Biochemist: The target is an HTH arsR-type domain-containing protein, with this sequence: MVQYSALDATFAALADPTRRGILRRLGEGACSISDLAELFEMTLTGIKKHVGLLEDAGMVVTEKRGRVRYCMLGTNSLEREVAWIRDYQLSLEGRLNRLDEFLNRTEGTS

The starting minibinder is: SEEEKERIFDKYLKKLYKMADDPNATIEDLLKVRKEIKEKLKGDPLYIVLAMVLVRVAIKIISQ

Computed backbone of the complex, before any changes:
């Protein structure tokens, strides 16, 4: 279930060094569950537990292609959300600049 | 070093955690934090992870 409490789950998921290591690897590209298990010298069950926590926190998405489950960073929404925040910041700055220009002009004229 | 980058990650993760529950935190505060993280973790995939967290905090601030 992903709701307002997902943020707490995000912080809890990132407090673990192993999960941060997994995320660092996924930042370099998608990786199968089996490859992660080998890389981190863990059982498949252990890796699936970590990936599950990361997926529940919205940090990772998984996709099954045939018999292989792939993991990747959940950055698709990140790109849209970053663009939204950048546009919000630019819009706010633009509105403040126009207000400043208006105030400076009206102090000398109407 | 990798140890330094882990300490930077922990520092900013804790900072973002506190900002998420701070009723006085603003989007401008978060954008300053984003700039710092980008500079200090340049080239490290963990920058992307912190950016994902930051976006979630921004959404919480705007939605509250």
């Amino acid at each position: 279930m992903v709701q307002y409490s997902a943020l707490d789950a995000t912080f809890a998921a990132l407090a673990d060094p192993t999960r941060r290591g997994i995320l660092r690897r996924l930042g370099e590209g998608a990786c199968s569950i089996s490859d992660l298990a080998e890389l981190f010298e863990m059982t498949l069950t252990g890796i699936k537990k970590h990936v599950g926590l990361l997926e529940d926190a919205g940090m990772v998405v998984t996709e099954k292609r045939g018999r292989v489950r792939y993991c990747m960073l959940g950055t698709n929404s990140l790109e849209r959300e970053v663009a939204w925040i950048r546009d919000y910041q630019l819009s706010l700055e633009g509105r403040l600049n126009r207000l400043d220009e208006f105030l400076n002009r009206t102090e000398g004229t109407s | 070093s990798e140890e330094e980058k882990e300490r930077i990650f922990d520092k900013y993760l804790k900072k973002l955690y506190k900002m998420a529950d701070d009723p006085n935190a603003t989007i401008e505060d978060l954008l300053k934090v984003r700039k710092e993280i980008k500079e200090k973790l340049k080239g490290d995939p963990l920058y992307i992870v912190l950016a994902m967290v930051l976006v979630r905090v921004a959404i919480k601030i705007i939605s509250q």

Structural biologist: All the structures and binding outcomes here are computational predictions, and none has been measured.

Biochemist: In which direction does D44R shift the binder's affinity?

Structural biologist: Downward, in the prediction, so the starting design remains our template. A negative charge becomes positive in a binder loop. Neither version settles into a reliable position on the target, so contacts can't explain the drop.

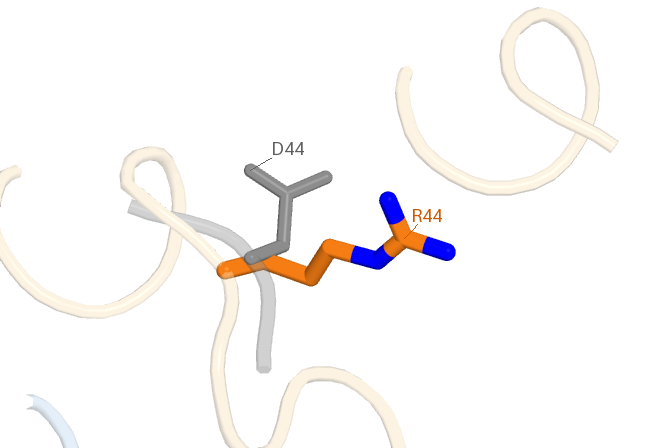
D44R is shown with the old binder overlaid on the new pose, the old side chain gray and the new orange; target residues, blue elsewhere, are too distant to appear. Only one of the repeated predictions is pictured each time, with dashes for its possible hydrogen bonds; the text goes by what most predictions agree on, which may be fewer bonds.

Biochemist: How does the D10H+R56P mutant stack up against the template?

Structural biologist: It is predicted to fall behind. Binder helix 1 loses an acid and helix 3 gains a proline, still without a credible docking. Proline may disrupt that helix, but I can't separate the two substitutions.

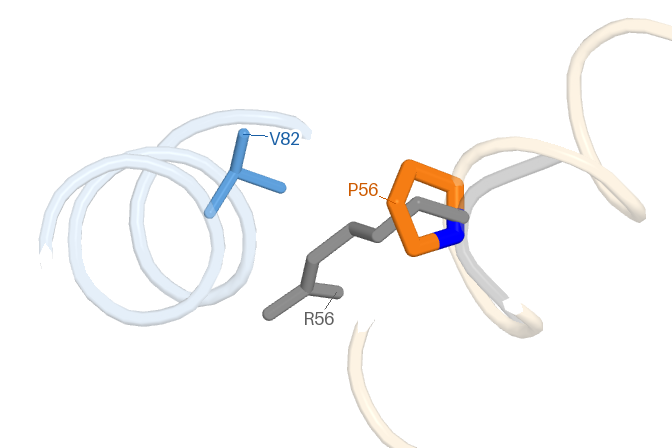
R56P is shown near target V82, with the old binder overlaid on the new pose.

Biochemist: How would E6G change engagement with the target?

Structural biologist: It weakens predicted engagement. Glycine removes an acidic side chain from binder helix 1 and may loosen the helix, though neither complex is defined well enough to identify a lost contact.

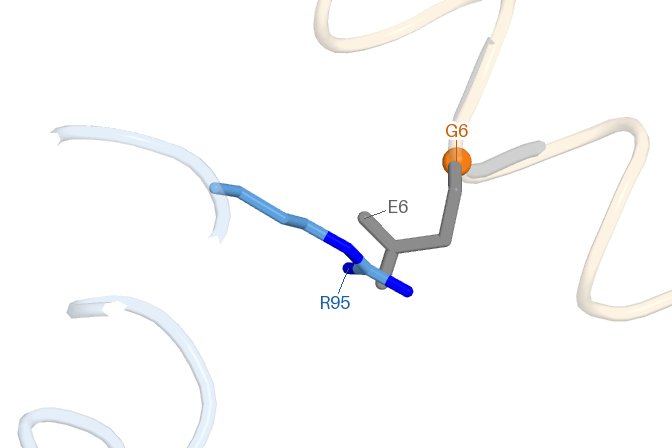
E6G is shown near target R95, with the old binder overlaid on the new pose.

Biochemist: Would R56K make binding worse or better?

Structural biologist: Better, by prediction, and this mutant becomes the template. The binder now has a definite placement, with K56 on helix 3 resting against target L7, T10 and M59. The charge is unchanged, so perhaps slender lysine fits this largely nonpolar patch better than arginine's broad tip.

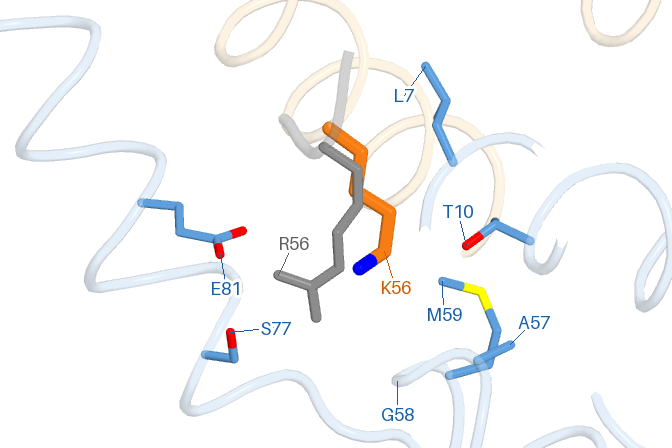
R56K is shown among target residues including L7, T10, A57 and M59.

Biochemist: Which way does E6R move affinity?

Structural biologist: Predicted affinity drops sharply. In the template, E6 on binder helix 1 forms salt bridges with target R20 and R24. Another arginine would probably be repelled there, and the mutant no longer docks convincingly.

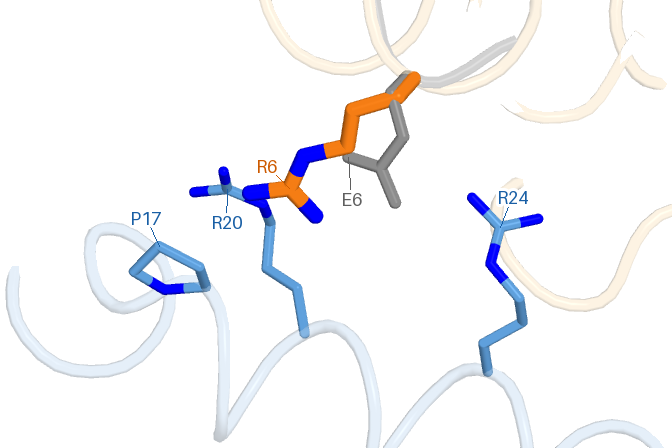
E6R is overlaid on the template's pose beside target P17, R20 and R24.

Biochemist: How does L46Q+I62W compare with the template?

Structural biologist: Far behind in predicted binding. On binder helix 3, L46 lies against target R24, and I62 against target W84 and Y88. The mutant's placement is uncertain. Glutamine may be too polar or tryptophan too bulky, and either could be responsible.

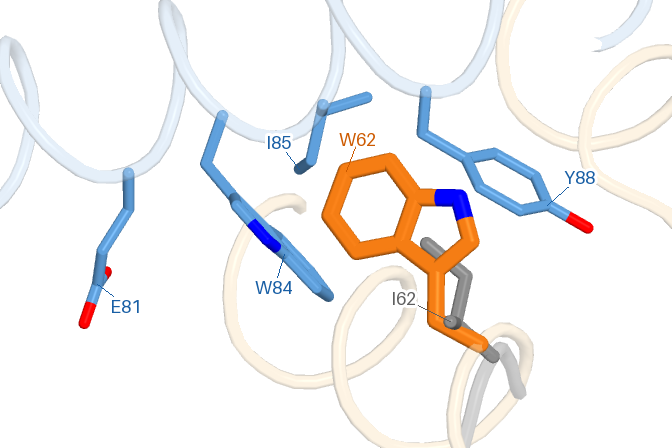
I62W is overlaid on the template's pose near target E81, W84, I85 and Y88.

Biochemist: What would F9W do to engagement?

Structural biologist: It is expected to weaken it greatly. F9 on binder helix 1 leans against target R20, whereas the tryptophan mutant has no dependable binding position. Both rings can pack against arginine, so I suspect the larger one simply doesn't fit.

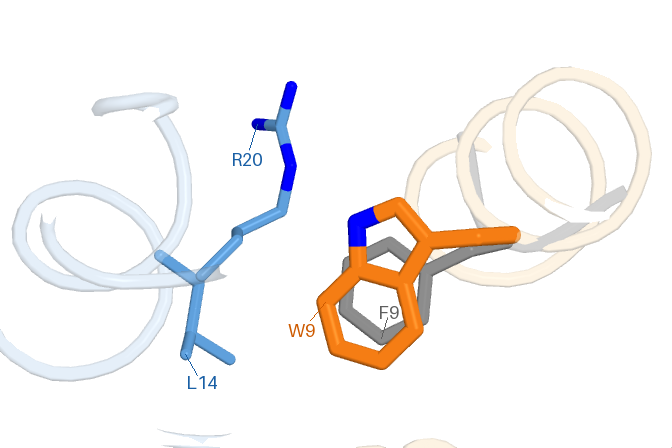
F9W is overlaid on the template's pose beside target L14 and R20.

Biochemist: Would A58K make a worse binder or a better one?

Structural biologist: Much worse, the prediction says. A58 on binder helix 3 sits against target I85, a methyl group meeting a hydrophobic branch. A long, charged lysine probably crowds that spot, and the complex becomes poorly defined.

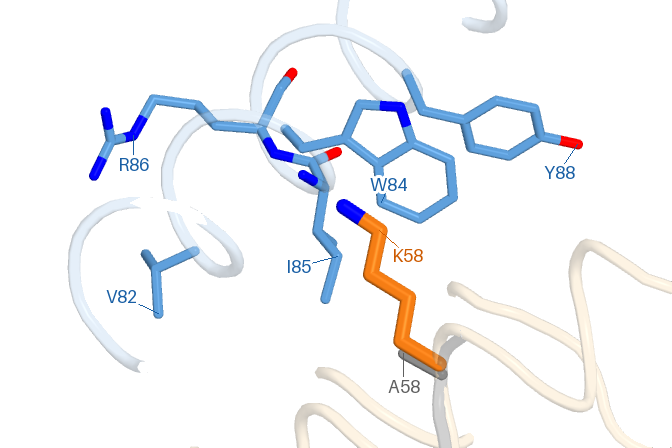
A58K is overlaid on the template's pose near target V82, W84, I85, R86 and Y88.

Biochemist: In which direction does E6D shift affinity?

Structural biologist: Strongly upward in the prediction, so D6 joins K56 in the template. Binder E6 pairs with target R20 and R24, while the shorter aspartate pairs only with R24. That alone doesn't explain the gain. Given the glycine and arginine results, an acid seems preferred, and the less flexible one may hold its charge in a better place.

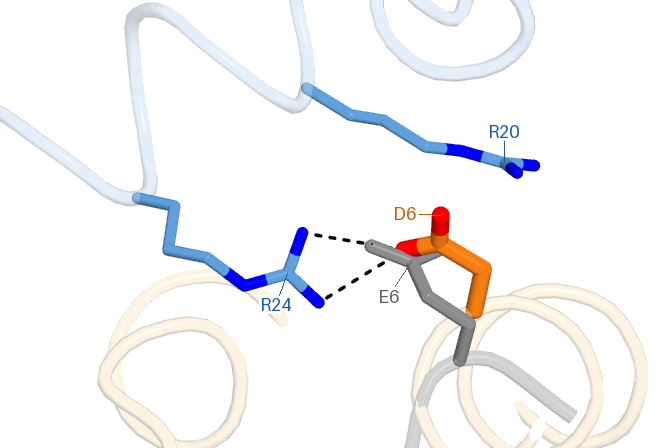
E6D is shown with target R20 and R24.

Biochemist: How does E28S stack up against this template?

Structural biologist: Roughly level in predicted binding, so the template keeps E28. This glutamate on binder helix 2 only grazes target Q89, and serine makes no consistent contact. There appears to be little to lose.

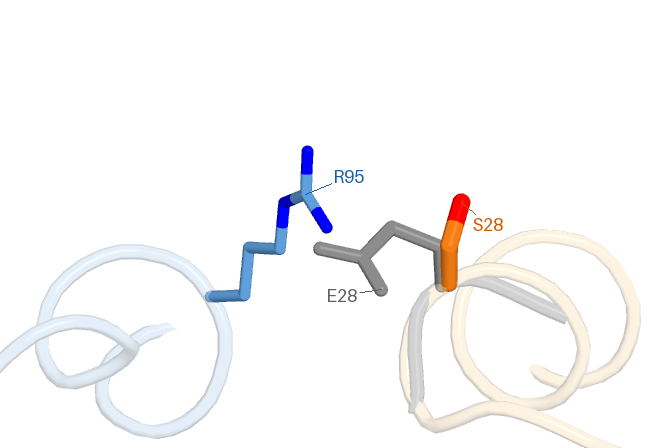
E28S is shown near target R95, with the old binder overlaid on the new pose.

Biochemist: How would L13H affect engagement?

Structural biologist: Modelled engagement is far weaker. L13 on binder helix 1 nestles against target F11 and L14. Histidine still touches F11, hydrogen-bonds to its backbone and reaches target A15, but leaves L14. Binder Y17 also loses its hydrogen bond to target D8, and binder K56 its contact with target M59. The new polar bond apparently can't repay the disturbed packing.

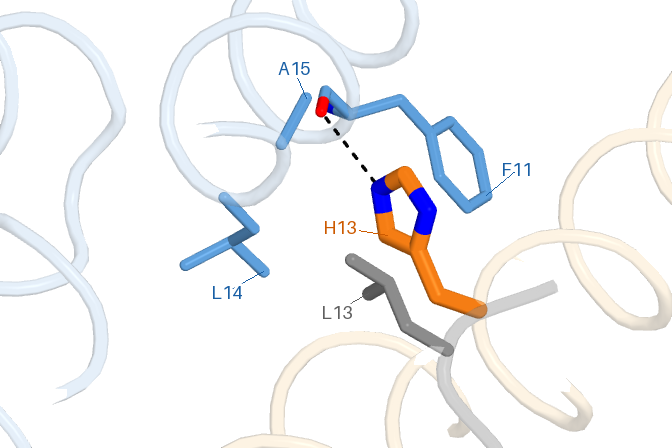
L13H is shown with target F11, L14 and A15.

Biochemist: Would binding be worse or better with F9K?

Structural biologist: Far worse, as computed. In this template, binder F9 touches target L14 as well as R20. Lysine removes the ring and would bring positive charge toward that arginine, which may be why no clear docking emerges. Together with F9W, this suggests that both size and chemistry matter here.

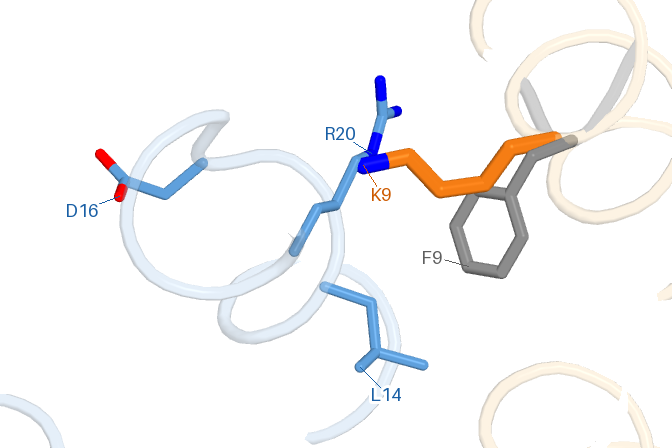
F9K is overlaid on the template's pose near target L14, D16 and R20.

Biochemist: Which way does L46V push affinity?

Structural biologist: Steeply downward, by prediction. Both side chains touch target R24 from helix 3, but other contacts change. Binder E2 loses its packing and salt bridge with R24 and sits near the like-charged target E28, while binder F9 parts from target L14. The shorter valine may alter how the neighboring helix is seated.

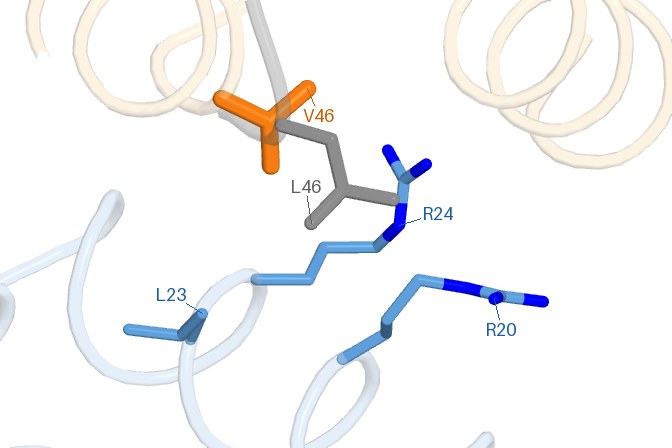
L46V is shown with target R20, L23 and R24.

Biochemist: Where does D6L+L16V stand against the template?

Structural biologist: A long way behind in the prediction. On binder helix 1, D6 forms a salt bridge with target R24, and L16 rests on target F11. The mutant can't be placed with confidence. Leucine cannot supply that salt bridge and valine may fall short of the ring, but their separate costs are unknown.

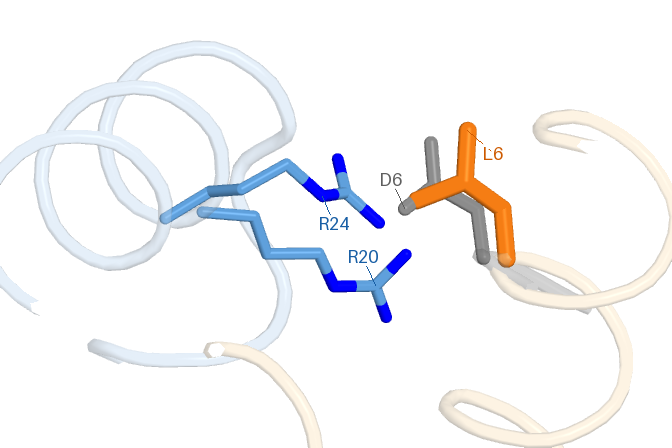
D6L is overlaid on the template's pose beside target R20 and R24.

Biochemist: How would P45D change engagement?

Structural biologist: It greatly weakens predicted engagement. P45, at the start of binder helix 3, fits against target R24 and G27. Aspartate keeps only G27, and the binder shifts. Its E2 loses the salt bridge to target R24, while its V55 and A58 leave target E81 and I85, respectively. Proline's compact ring may help seat the whole helix.

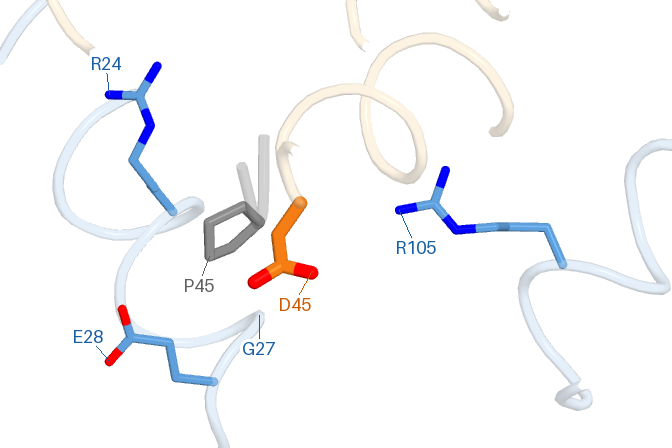
P45D is shown with target R24, G27, E28 and R105.

Biochemist: Would V49D make binding worse or better?

Structural biologist: Much worse, in the prediction. V49 on binder helix 3 meets target L14 and L23. Burying a carboxylate between leucines would strip away its water without compensation, a likely reason the mutant lacks a trustworthy binding position.

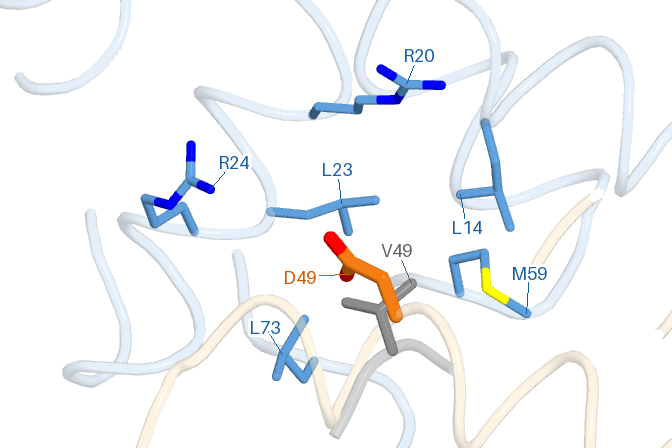
V49D is overlaid on the template's pose among target residues including L14, L23, M59 and L73.

Biochemist: In which direction does I48L+I59K shift affinity?

Structural biologist: Upward; affinity is predicted to rise, and both helix 3 substitutions enter the template. Binder L48 keeps isoleucine's contact with target L73 and adds T75. Where binder I59 merely touches target E81, K59 forms a salt bridge. Binder I27, L31 and R34 also gain contacts with target Y88, Q89 and V82, respectively, although binder F9 leaves target L14 and binder V55 leaves target L78. Broader packing and charge pairing could each help, so neither substitution gets sole credit.

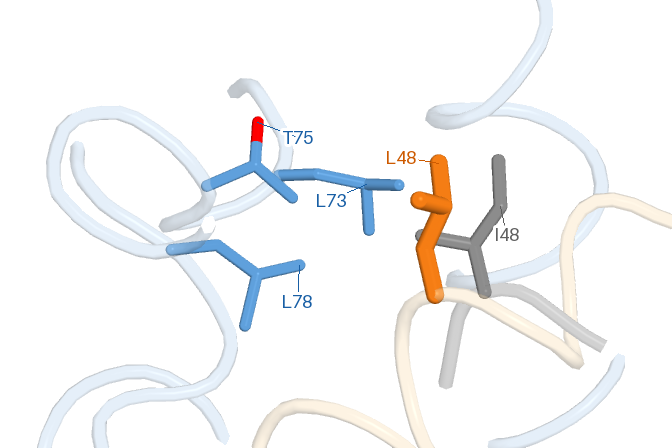
I48L is shown with target L73, T75 and L78.

Biochemist: Which design ranks highest overall?

Structural biologist: The one carrying E6D+I48L+R56K+I59K. It has a confidently modelled interface and is predicted to bind far better than the starting design.

Its sequence is: SEEEKDRIFDKYLKKLYKMADDPNATIEDLLKVRKEIKEKLKGDPLYLVLAMVLVKVAKKIISQ

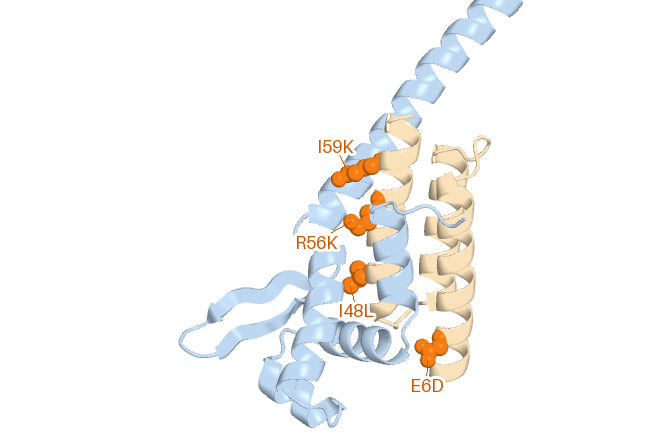
The whole final complex is shown with the target pale blue, the binder pale orange and the side chains that differ from the start as orange spheres.

Biochemist: So what does this target want from a binder?

Structural biologist: The predictions favor a hydrophobic center built from binder helices 1 and 3. Binder L13 and V49 cover the target patch of F11, L14 and L23, and small A58 fits against target I85. In the final model, binder L16, M52 and I62 extend that surface, though no mutant isolates their contributions.

Around target R20 and R24, they favor acids combined with closely fitted packing. That means aspartate at binder position 6, phenylalanine at 9, proline at 45 and leucine at 46, with binder E2, D10 and D44 supplying further modelled salt bridges. Along helix 3, they prefer lysine to arginine at 56, and favor leucine at 48 together with a lysine at 59 facing target E81. Binder position 28 seems more forgiving, at least of serine.

They disfavor positive charge facing the target's arginine pair, and polar or charged side chains at binder positions 13, 49 and 58. Size changes also call for caution, since even conservative substitutions such as F9W and L46V carry a large predicted cost.